# Editing a Helical Minibinder Against a DUF4276 Protein

A proline at the start of a helix marks the binding site on the target, a DUF4276 family protein from Betaproteobacteria. Nonpolar side chains lie near it, with polar and charged ones around them. The binder was a 68-residue protein of two helices. All structures here were computed, and each edit's effect was judged from a prediction of the interface, not from measurement.

Target sequence: MYGVIGEDPSDVETLKVLIRRLANNEKLPVFVKGYSGCGEMLRKGASQLKLFAGKGVVRFVVCYDADRGNPVARELEARQKVWDKALADGIHGECCIVVPIQELEAWILADLSSVSKVITSWTPKDVSSPELINDPKEHLERLSRQHQKPKYIHAVHNQKIAFHLDLAKVAAKCGSFVPLMEFVTN

Starting binder: GRRRRRRRREALEELERYLQMMEKAFREAFELYAKAKDNPEARRVFDRWIAWYLRRFDRMAREVLAAQ

Backbone model:
């Protein structure tokens, strides 16, 4: 049973799909809370983890985009402001801080052929280094305009695309995904 | 040929961009590392990120050599 918080609703719905796939259990209970940006998540996140703990959750995921910041600093900040605060308030369990570089959409860029399974007119070329792209969401939107239909809309498509991603390929290209994979599959 | 030479140039350009990203990340991380050396959890986070960046650099460098 997992509890996931993130900067917006589409991120946590995408993570829910990925966690279920990594656990090889489509019925795995995964509770989610997306916020309206990182500030709200950092302020309210510890209280949300306590609510999840009240439902029996002992495995937690906090997703905090690097967003051109330092991923080490981002992980430590989320740990301090969310996880350590929740622990001090008496919850127990394990937490994985996930810091997508530069956003969660970098993981989608790692396997663009999976986008074609959701947006069937889409024929994008591979991206070898998704984590070097400063604005992965904008990059997907730009590629979408080149193919012209249907347009990529992250809030609609991300969780559907996540169902099809080759997760070994994502892990090979995106080190930011590896901690989540190891957390779920160990 | 021409395709192989283009691929080699593109791989080298990606490696150079990755080096710039690593340099920035390491500089900032070492400053945090110095402040956090009494905190074992911060140390583990630093070590994991550093190890990942170095592994990725090694893989990209091998790709450049393979493109020759």
């Amino acid at each position: 049973m997992y509890g996931v918080i993130g900067e917006d609703p589409s991120d946590v719905e995408t993570l829910k799909v990925l966690i279920r796939r990594l656990a090889n259990n489509e019925k795995l209970p995964v509770f989610v809370k997306g916020y309206s940006g990182c500030g709200e998540m950092l302020r309210k996140g510890a209280s949300q983890l306590k609510l999840f703990a009240g439902k029996g959750v002992v495995r937690f995921v906090v997703c905090y985009d690097a967003d051109r910041g330092n991923p080490v600093a981002r992980e430590l900040e989320a740990r301090q402001k969310v996880w350590d605060k929740a622990l001090a308030d008496g919850i127990h369990g394990e937490c994985c801080i996930v810091v997508p570089i530069q956003e969660l959409e970098a993981w989608i860029l790692a396997d663009l052929s999976s986008v074609s399974k959701v947006i069937t007119s889409w024929t994008p070329k591979d991206v070898s280094s998704p984590e070097l792209i400063n604005d992965p969401k904008e990059h997907l939107e730009r590629l979408s305009r080149q193919h012209q239909k249907p347009k990529y809309i992250h809030a609609v498509h991300n969780q559907k695309i996540a169902f099809h991603l080759d997760l070994a390929k994502v892990a090979a290209k995106c080190g930011s995904f590896v901690p989540l994979m190891e957390f779920v599959t160990n | 040929g021409r395709r192989r030479r283009r691929r080699r140039r593109e791989a080298l350009e990606e490696l150079e961009r990755y080096l710039q990203m690593m340099e920035k990340a390491f500089r900032e991380a070492f400053e945090l590392y110095a402040k956090a050396k009494d905190n074992p959890e911060a140390r583990r986070v630093f070590d994991r990120w550093i190890a990942w960046y170095l592994r990725r650099f090694d893989r990209m460098a091998r790709e450049v050599l393979a493109a020759q």

In the starting model, binder W49 on helix 2 packed against target P71, V72, V99, I101 and S176 and hydrogen-bonded to E75. Helix 1 ran past target L132 and N70. Each trial was applied to, and compared with, the best design so far, called the working design.

## Trial 1: E14L

The binder was modified through E14L, and its predicted affinity fell. The helix 1 glutamate had hydrogen-bonded to target S128 and S129, whereas leucine only grazed S128 and L132. It probably gave up polar partners without burying enough surface in return. The starting design was retained.

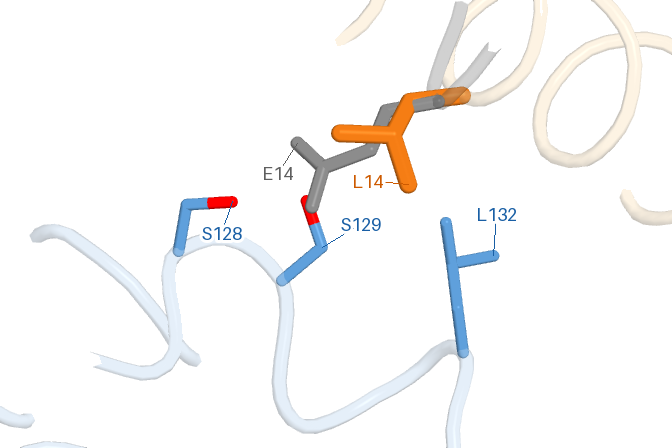
E14L near target S128, S129 and L132, with the old side chain gray, the new one orange and target residues blue. Dashes in these pictures mark polar contacts in a single prediction; the text follows the consensus of the predictions, so the two can differ.

## Trial 2: M21F+K24R+E41S

The M21F+K24R+E41S form was predicted to grip the target more tightly. On helix 1, methionine had packed on target L132, and phenylalanine reached I101 as well. K24 had only brushed the target, and arginine found no steady partner. On helix 2, E41S removed a salt bridge to target R79.

A broad ring spanning two aliphatic side chains is a plausible source of the gain, but no edit was tested alone. All three entered the working design.

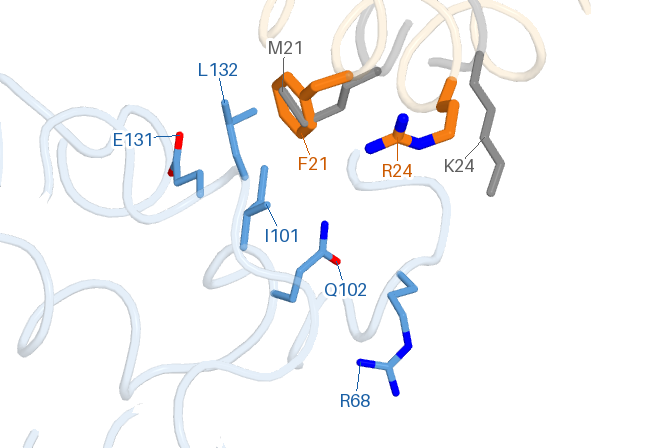
M21F and K24R with target R68, I101, Q102, E131 and L132.

## Trial 3: W52I+Y53F

In silico, the W52I+Y53F variant's affinity improved over the working design. On helix 2, tryptophan had lain along target K173, C174, G175 and V178, while the smaller isoleucine settled on G175 and P179. Y53 had hydrogen-bonded to target E131 and the S176 backbone. Phenylalanine, lacking the hydroxyl, packed on P71 and I101 instead.

Better nonpolar fit may have outweighed the lost hydrogen bonds, although the two contributions could not be separated. Both edits were carried forward.

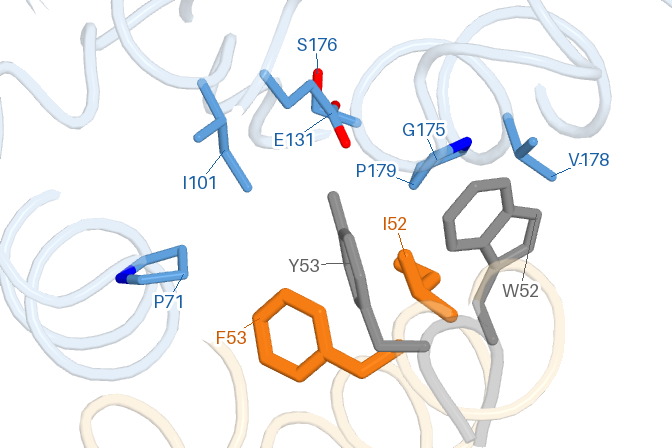
W52I and Y53F among target P71, I101, E131, G175, S176, V178 and P179.

## Trial 4: A42V

With A42V, predicted affinity held steady. Alanine on helix 2 had scarcely reached target L76, and valine packed against it. The added contact brought no evident benefit, so alanine stayed.

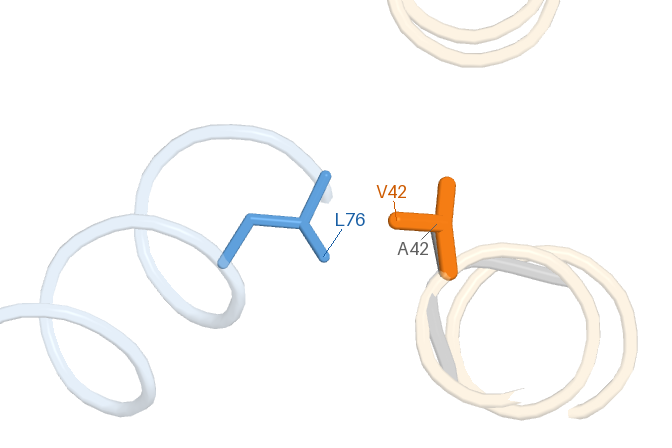
A42V beside target L76.

## Trial 5: F21Y+V45I

The F21Y+V45I form was expected to grip about as tightly as the working design. Tyrosine kept the binder's contact with target I101 but lost L132. On helix 2, isoleucine packed on target E75 and L76 just as valine had. These conservative edits were tolerated together, and neither was adopted.

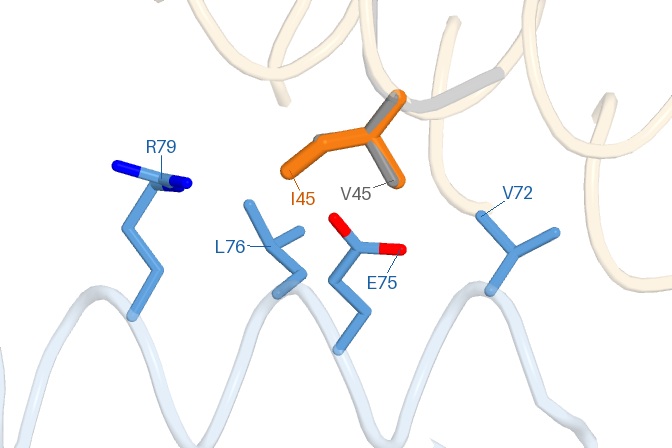
V45I with target V72, E75, L76 and R79.

## Trial 6: L32A

The computed affinity of the L32A variant rose above that of the working design. Leucine on helix 1 had packed on target A73, yet the smaller alanine touched both V72 and A73. Elsewhere, binder A42 met target L76, and binder E14 gained a hydrogen bond to the S129 backbone.

Removing bulk probably let the helix sit closer. This edit acted alone, so the gain could be assigned to it, and it joined the working design.

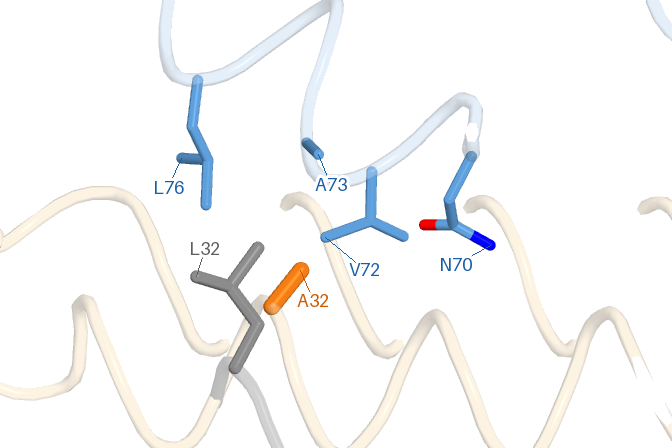
L32A with target N70, V72, A73 and L76.

## Trial 7: Y18A+E28L+A32L

When helix 1 was modified through Y18A+E28L+A32L, predicted affinity fell sharply. Y18 had packed on target L132, a contact alanine did not keep. L28 lay against target N70 as glutamate had, and the restored L32 touched V72 but not A73. Binder F21 also lost target I101.

Reversing L32A probably contributed, and losing the tyrosine ring may have added to the cost. The edits were discarded.

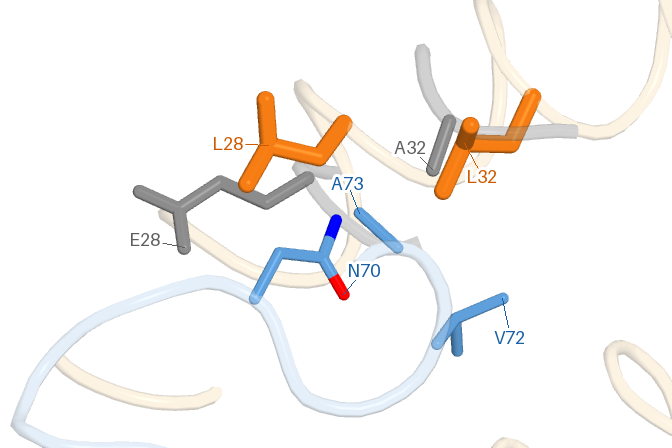
A32L and E28L near target N70, V72 and A73.

## Trial 8: R44Q+V45L+R56D

The R44Q+V45L+R56D form gripped far less tightly in the prediction. On helix 2, glutamine removed a positive charge from beside target R79, and leucine kept target E75 and L76 but lost V72. R56 had hydrogen-bonded to the backbone of target S128 and A172 and packed on K173. Aspartate lost these contacts and sat near the like-charged E131.

Binder R59 took over the backbone bonds, evidently without rescuing the design. Charge reversal at position 56 was a likely, though unisolated, cause. Nothing was kept.

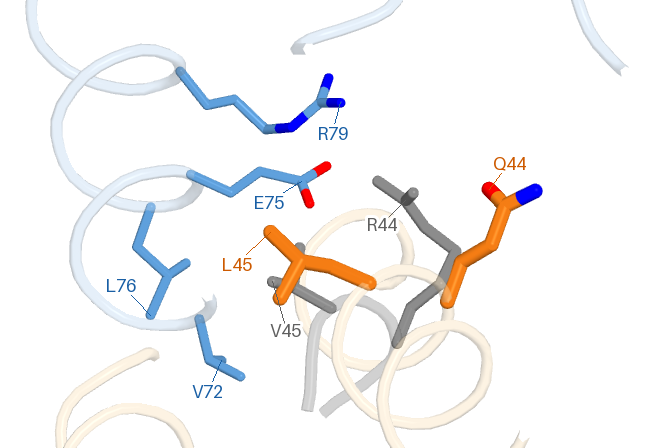
V45L and R44Q with target V72, E75, L76 and R79.

## Trial 9: R17Q

In silico, the R17Q variant's affinity was on par with the working design. Arginine and glutamine alike only skimmed target L132, suggesting that this helix 1 position contributed little. Arginine remained.

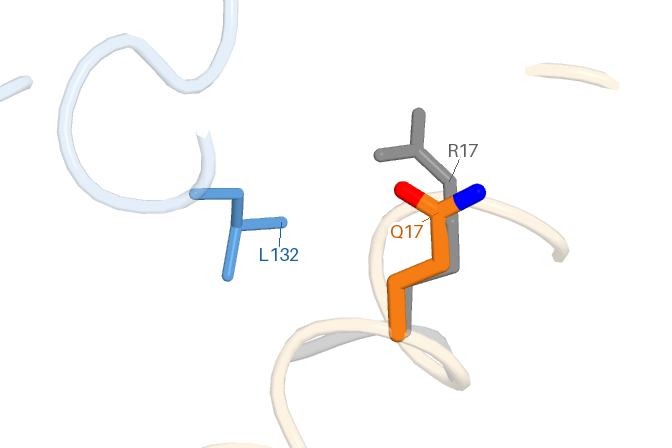
R17Q beside target L132.

## Trial 10: R8Y+A36Q

Editing helix 1 through R8Y+A36Q left predicted affinity about level. Position 8 had no steady target contact with either side chain. Q36 packed on target L76, which alanine had hardly reached, while binder E14 lost its packing and backbone bond with S129. As in trial 4, extra contact with L76 came without a net gain, and the edits were set aside.

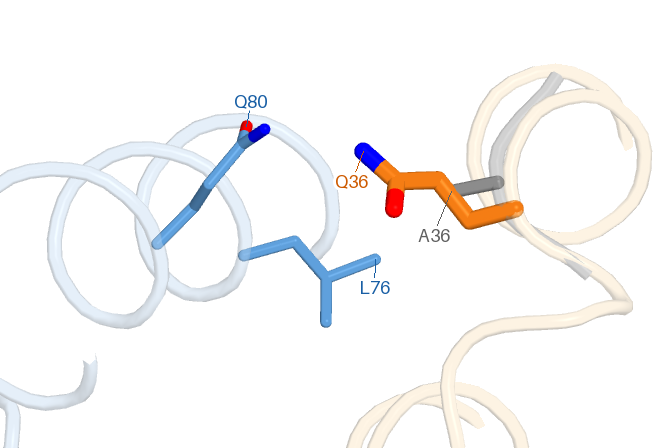
A36Q near target L76 and Q80.

## Trial 11: A11L+R17Q

The A11L+R17Q form was modelled as gripping about as tightly. Position 11 on helix 1 did not engage the target as alanine or leucine, and Q17, like arginine, merely brushed target L132. The added nonpolar surface apparently had nothing to cover. The working design stood.

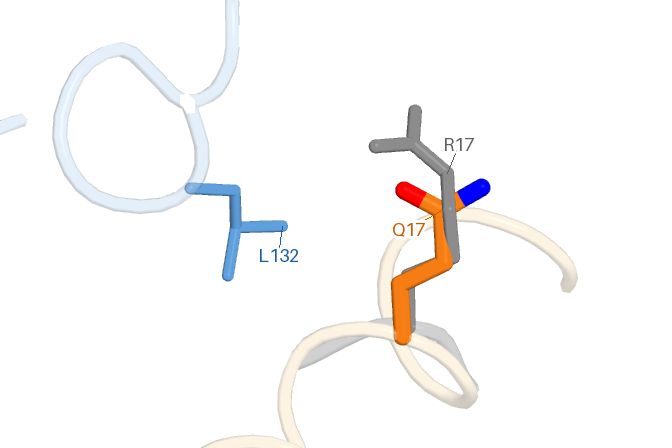
R17Q next to target L132.

## Trial 12: A29S+A36V+R56A

Computed affinity declined for the A29S+A36V+R56A variant. Serine on helix 1 preserved alanine's packing on target V72 and added a hydrogen bond to N70. Valine lost the faint touch of A36 on target L76. A56 kept none of arginine's contacts with target S128, A172 and K173.

This second decline involving R56 supported a role for its long, hydrogen-donating side chain, although other edits accompanied it both times. The variant was dropped.

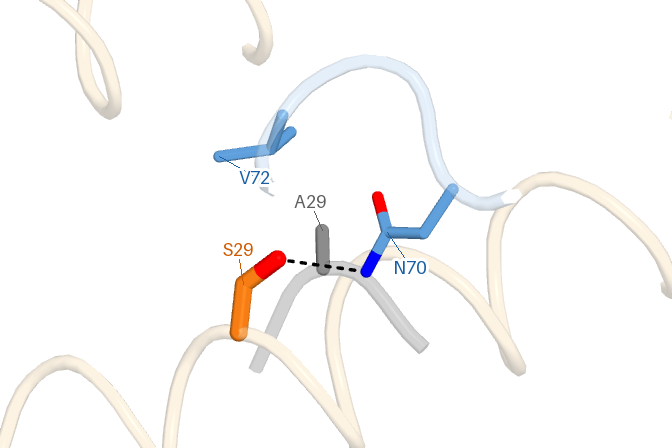
A29S with target N70 and V72.

## Trial 13: R17Q+K37I

The binder was altered through R17Q+K37I, and its predicted affinity dropped steeply. Q17 lost the slight contact with target L132, and position 37, in the loop between the helices, had no steady contact before or after. Binder F21 lost L132, and E14 loosened from target S129.

Because R17Q had been neutral twice, suspicion fell on K37I. A β-branched residue might disturb the turn, but direct contacts did not explain the result. Neither edit was kept.

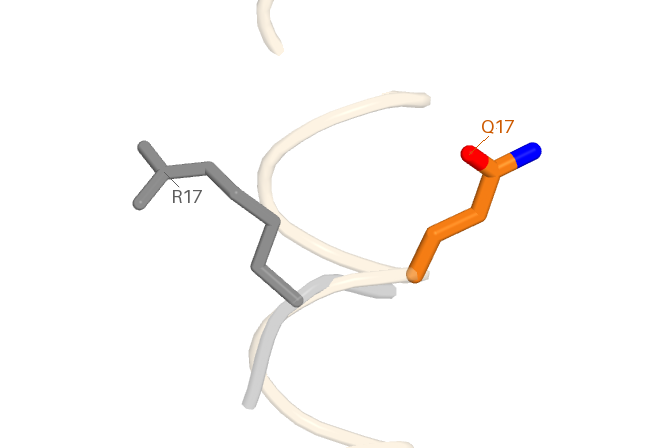
R17Q, with the old binder laid onto the new pose and no target residue close enough to draw.

## Trial 14: R6A+D47E

The R6A+D47E form was predicted to hold the target about as tightly. Neither position 6 on helix 1 nor position 47 on helix 2 made steady target contact, before or after. Binder R48 switched its salt bridge from target E75 to E182, suggesting that either acid could serve. The working design was unchanged.

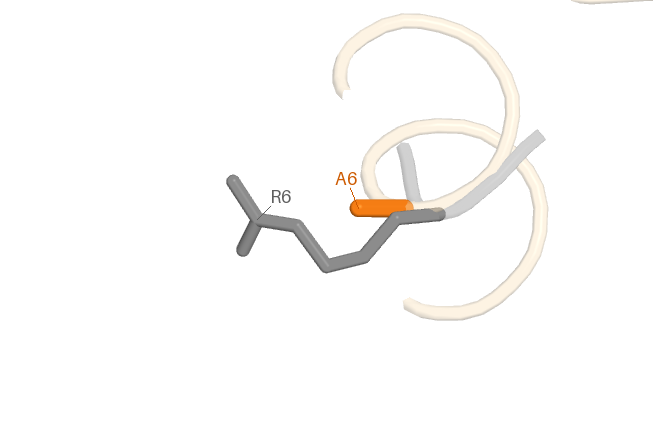
R6A, with no target residue close enough to draw.

## Trial 15: A25Q+A29Y+R59V

In silico, the A25Q+A29Y+R59V variant's affinity slipped below that of the working design. A25 had hydrogen-bonded to target N70 through its backbone, and glutamine also bonded to N70. Tyrosine packed on target V72 as A29 had, but neighboring binder A32 lost that contact. On helix 2, valine scarcely reached target A172, where R59 had packed.

Larger side chains may have held helix 1 away, consistent with trial 6, though R59V could share responsibility. The edits were not adopted.

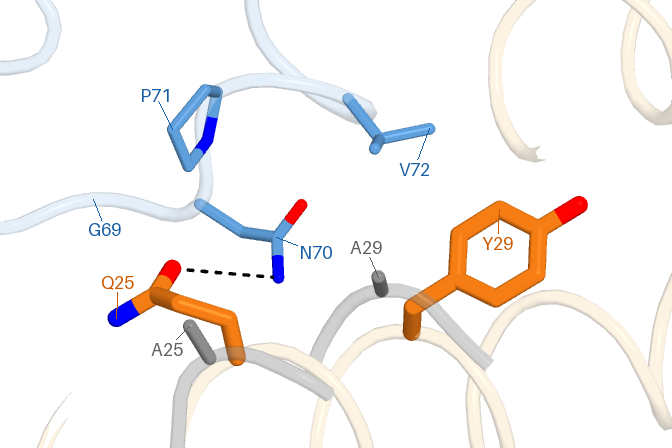
A25Q and A29Y with target G69, N70, P71 and V72.

## What the target wants from a binder

The best design came from trial 6 and carried M21F+K24R+E41S+W52I+Y53F+L32A. Its interface was confidently modelled, and it was predicted to bind far better than the start.

Final binder: GRRRRRRRREALEELERYLQFMERAFREAFEAYAKAKDNPSARRVFDRWIAIFLRRFDRMAREVLAAQ

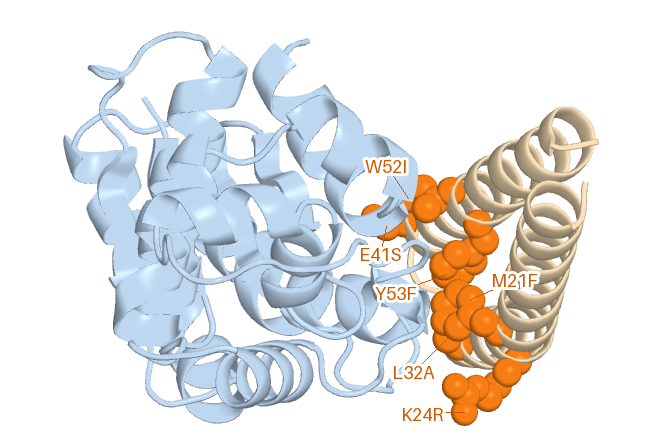
The final complex, with the target pale blue, the binder pale orange and side chains that differ from the start as orange spheres.

The predictions favored a nonpolar center, with binder F21 and F53 against target I101, F53 also on P71, and I52 on G175 and P179. Binder Y18 and F21 covered target L132, and V45 covered V72, E75 and L76. W49 lay in the middle, although it was never varied.

Facing target N70, V72 and A73, the predictions favored small side chains, most clearly alanine at binder position 32 and more tentatively at 25 and 29. At the rim, they favored hydrogen-bonding residues: E14 for target S128 and S129, and probably R56 for the backbone of S128 and A172.

The changes to avoid, by the same predictions, were leucine at 14 or 32 and, less certainly, removal of the ring at 18, an acid or alanine at 56, and isoleucine at loop position 37. Extra packing on target L76 offered no predicted advantage.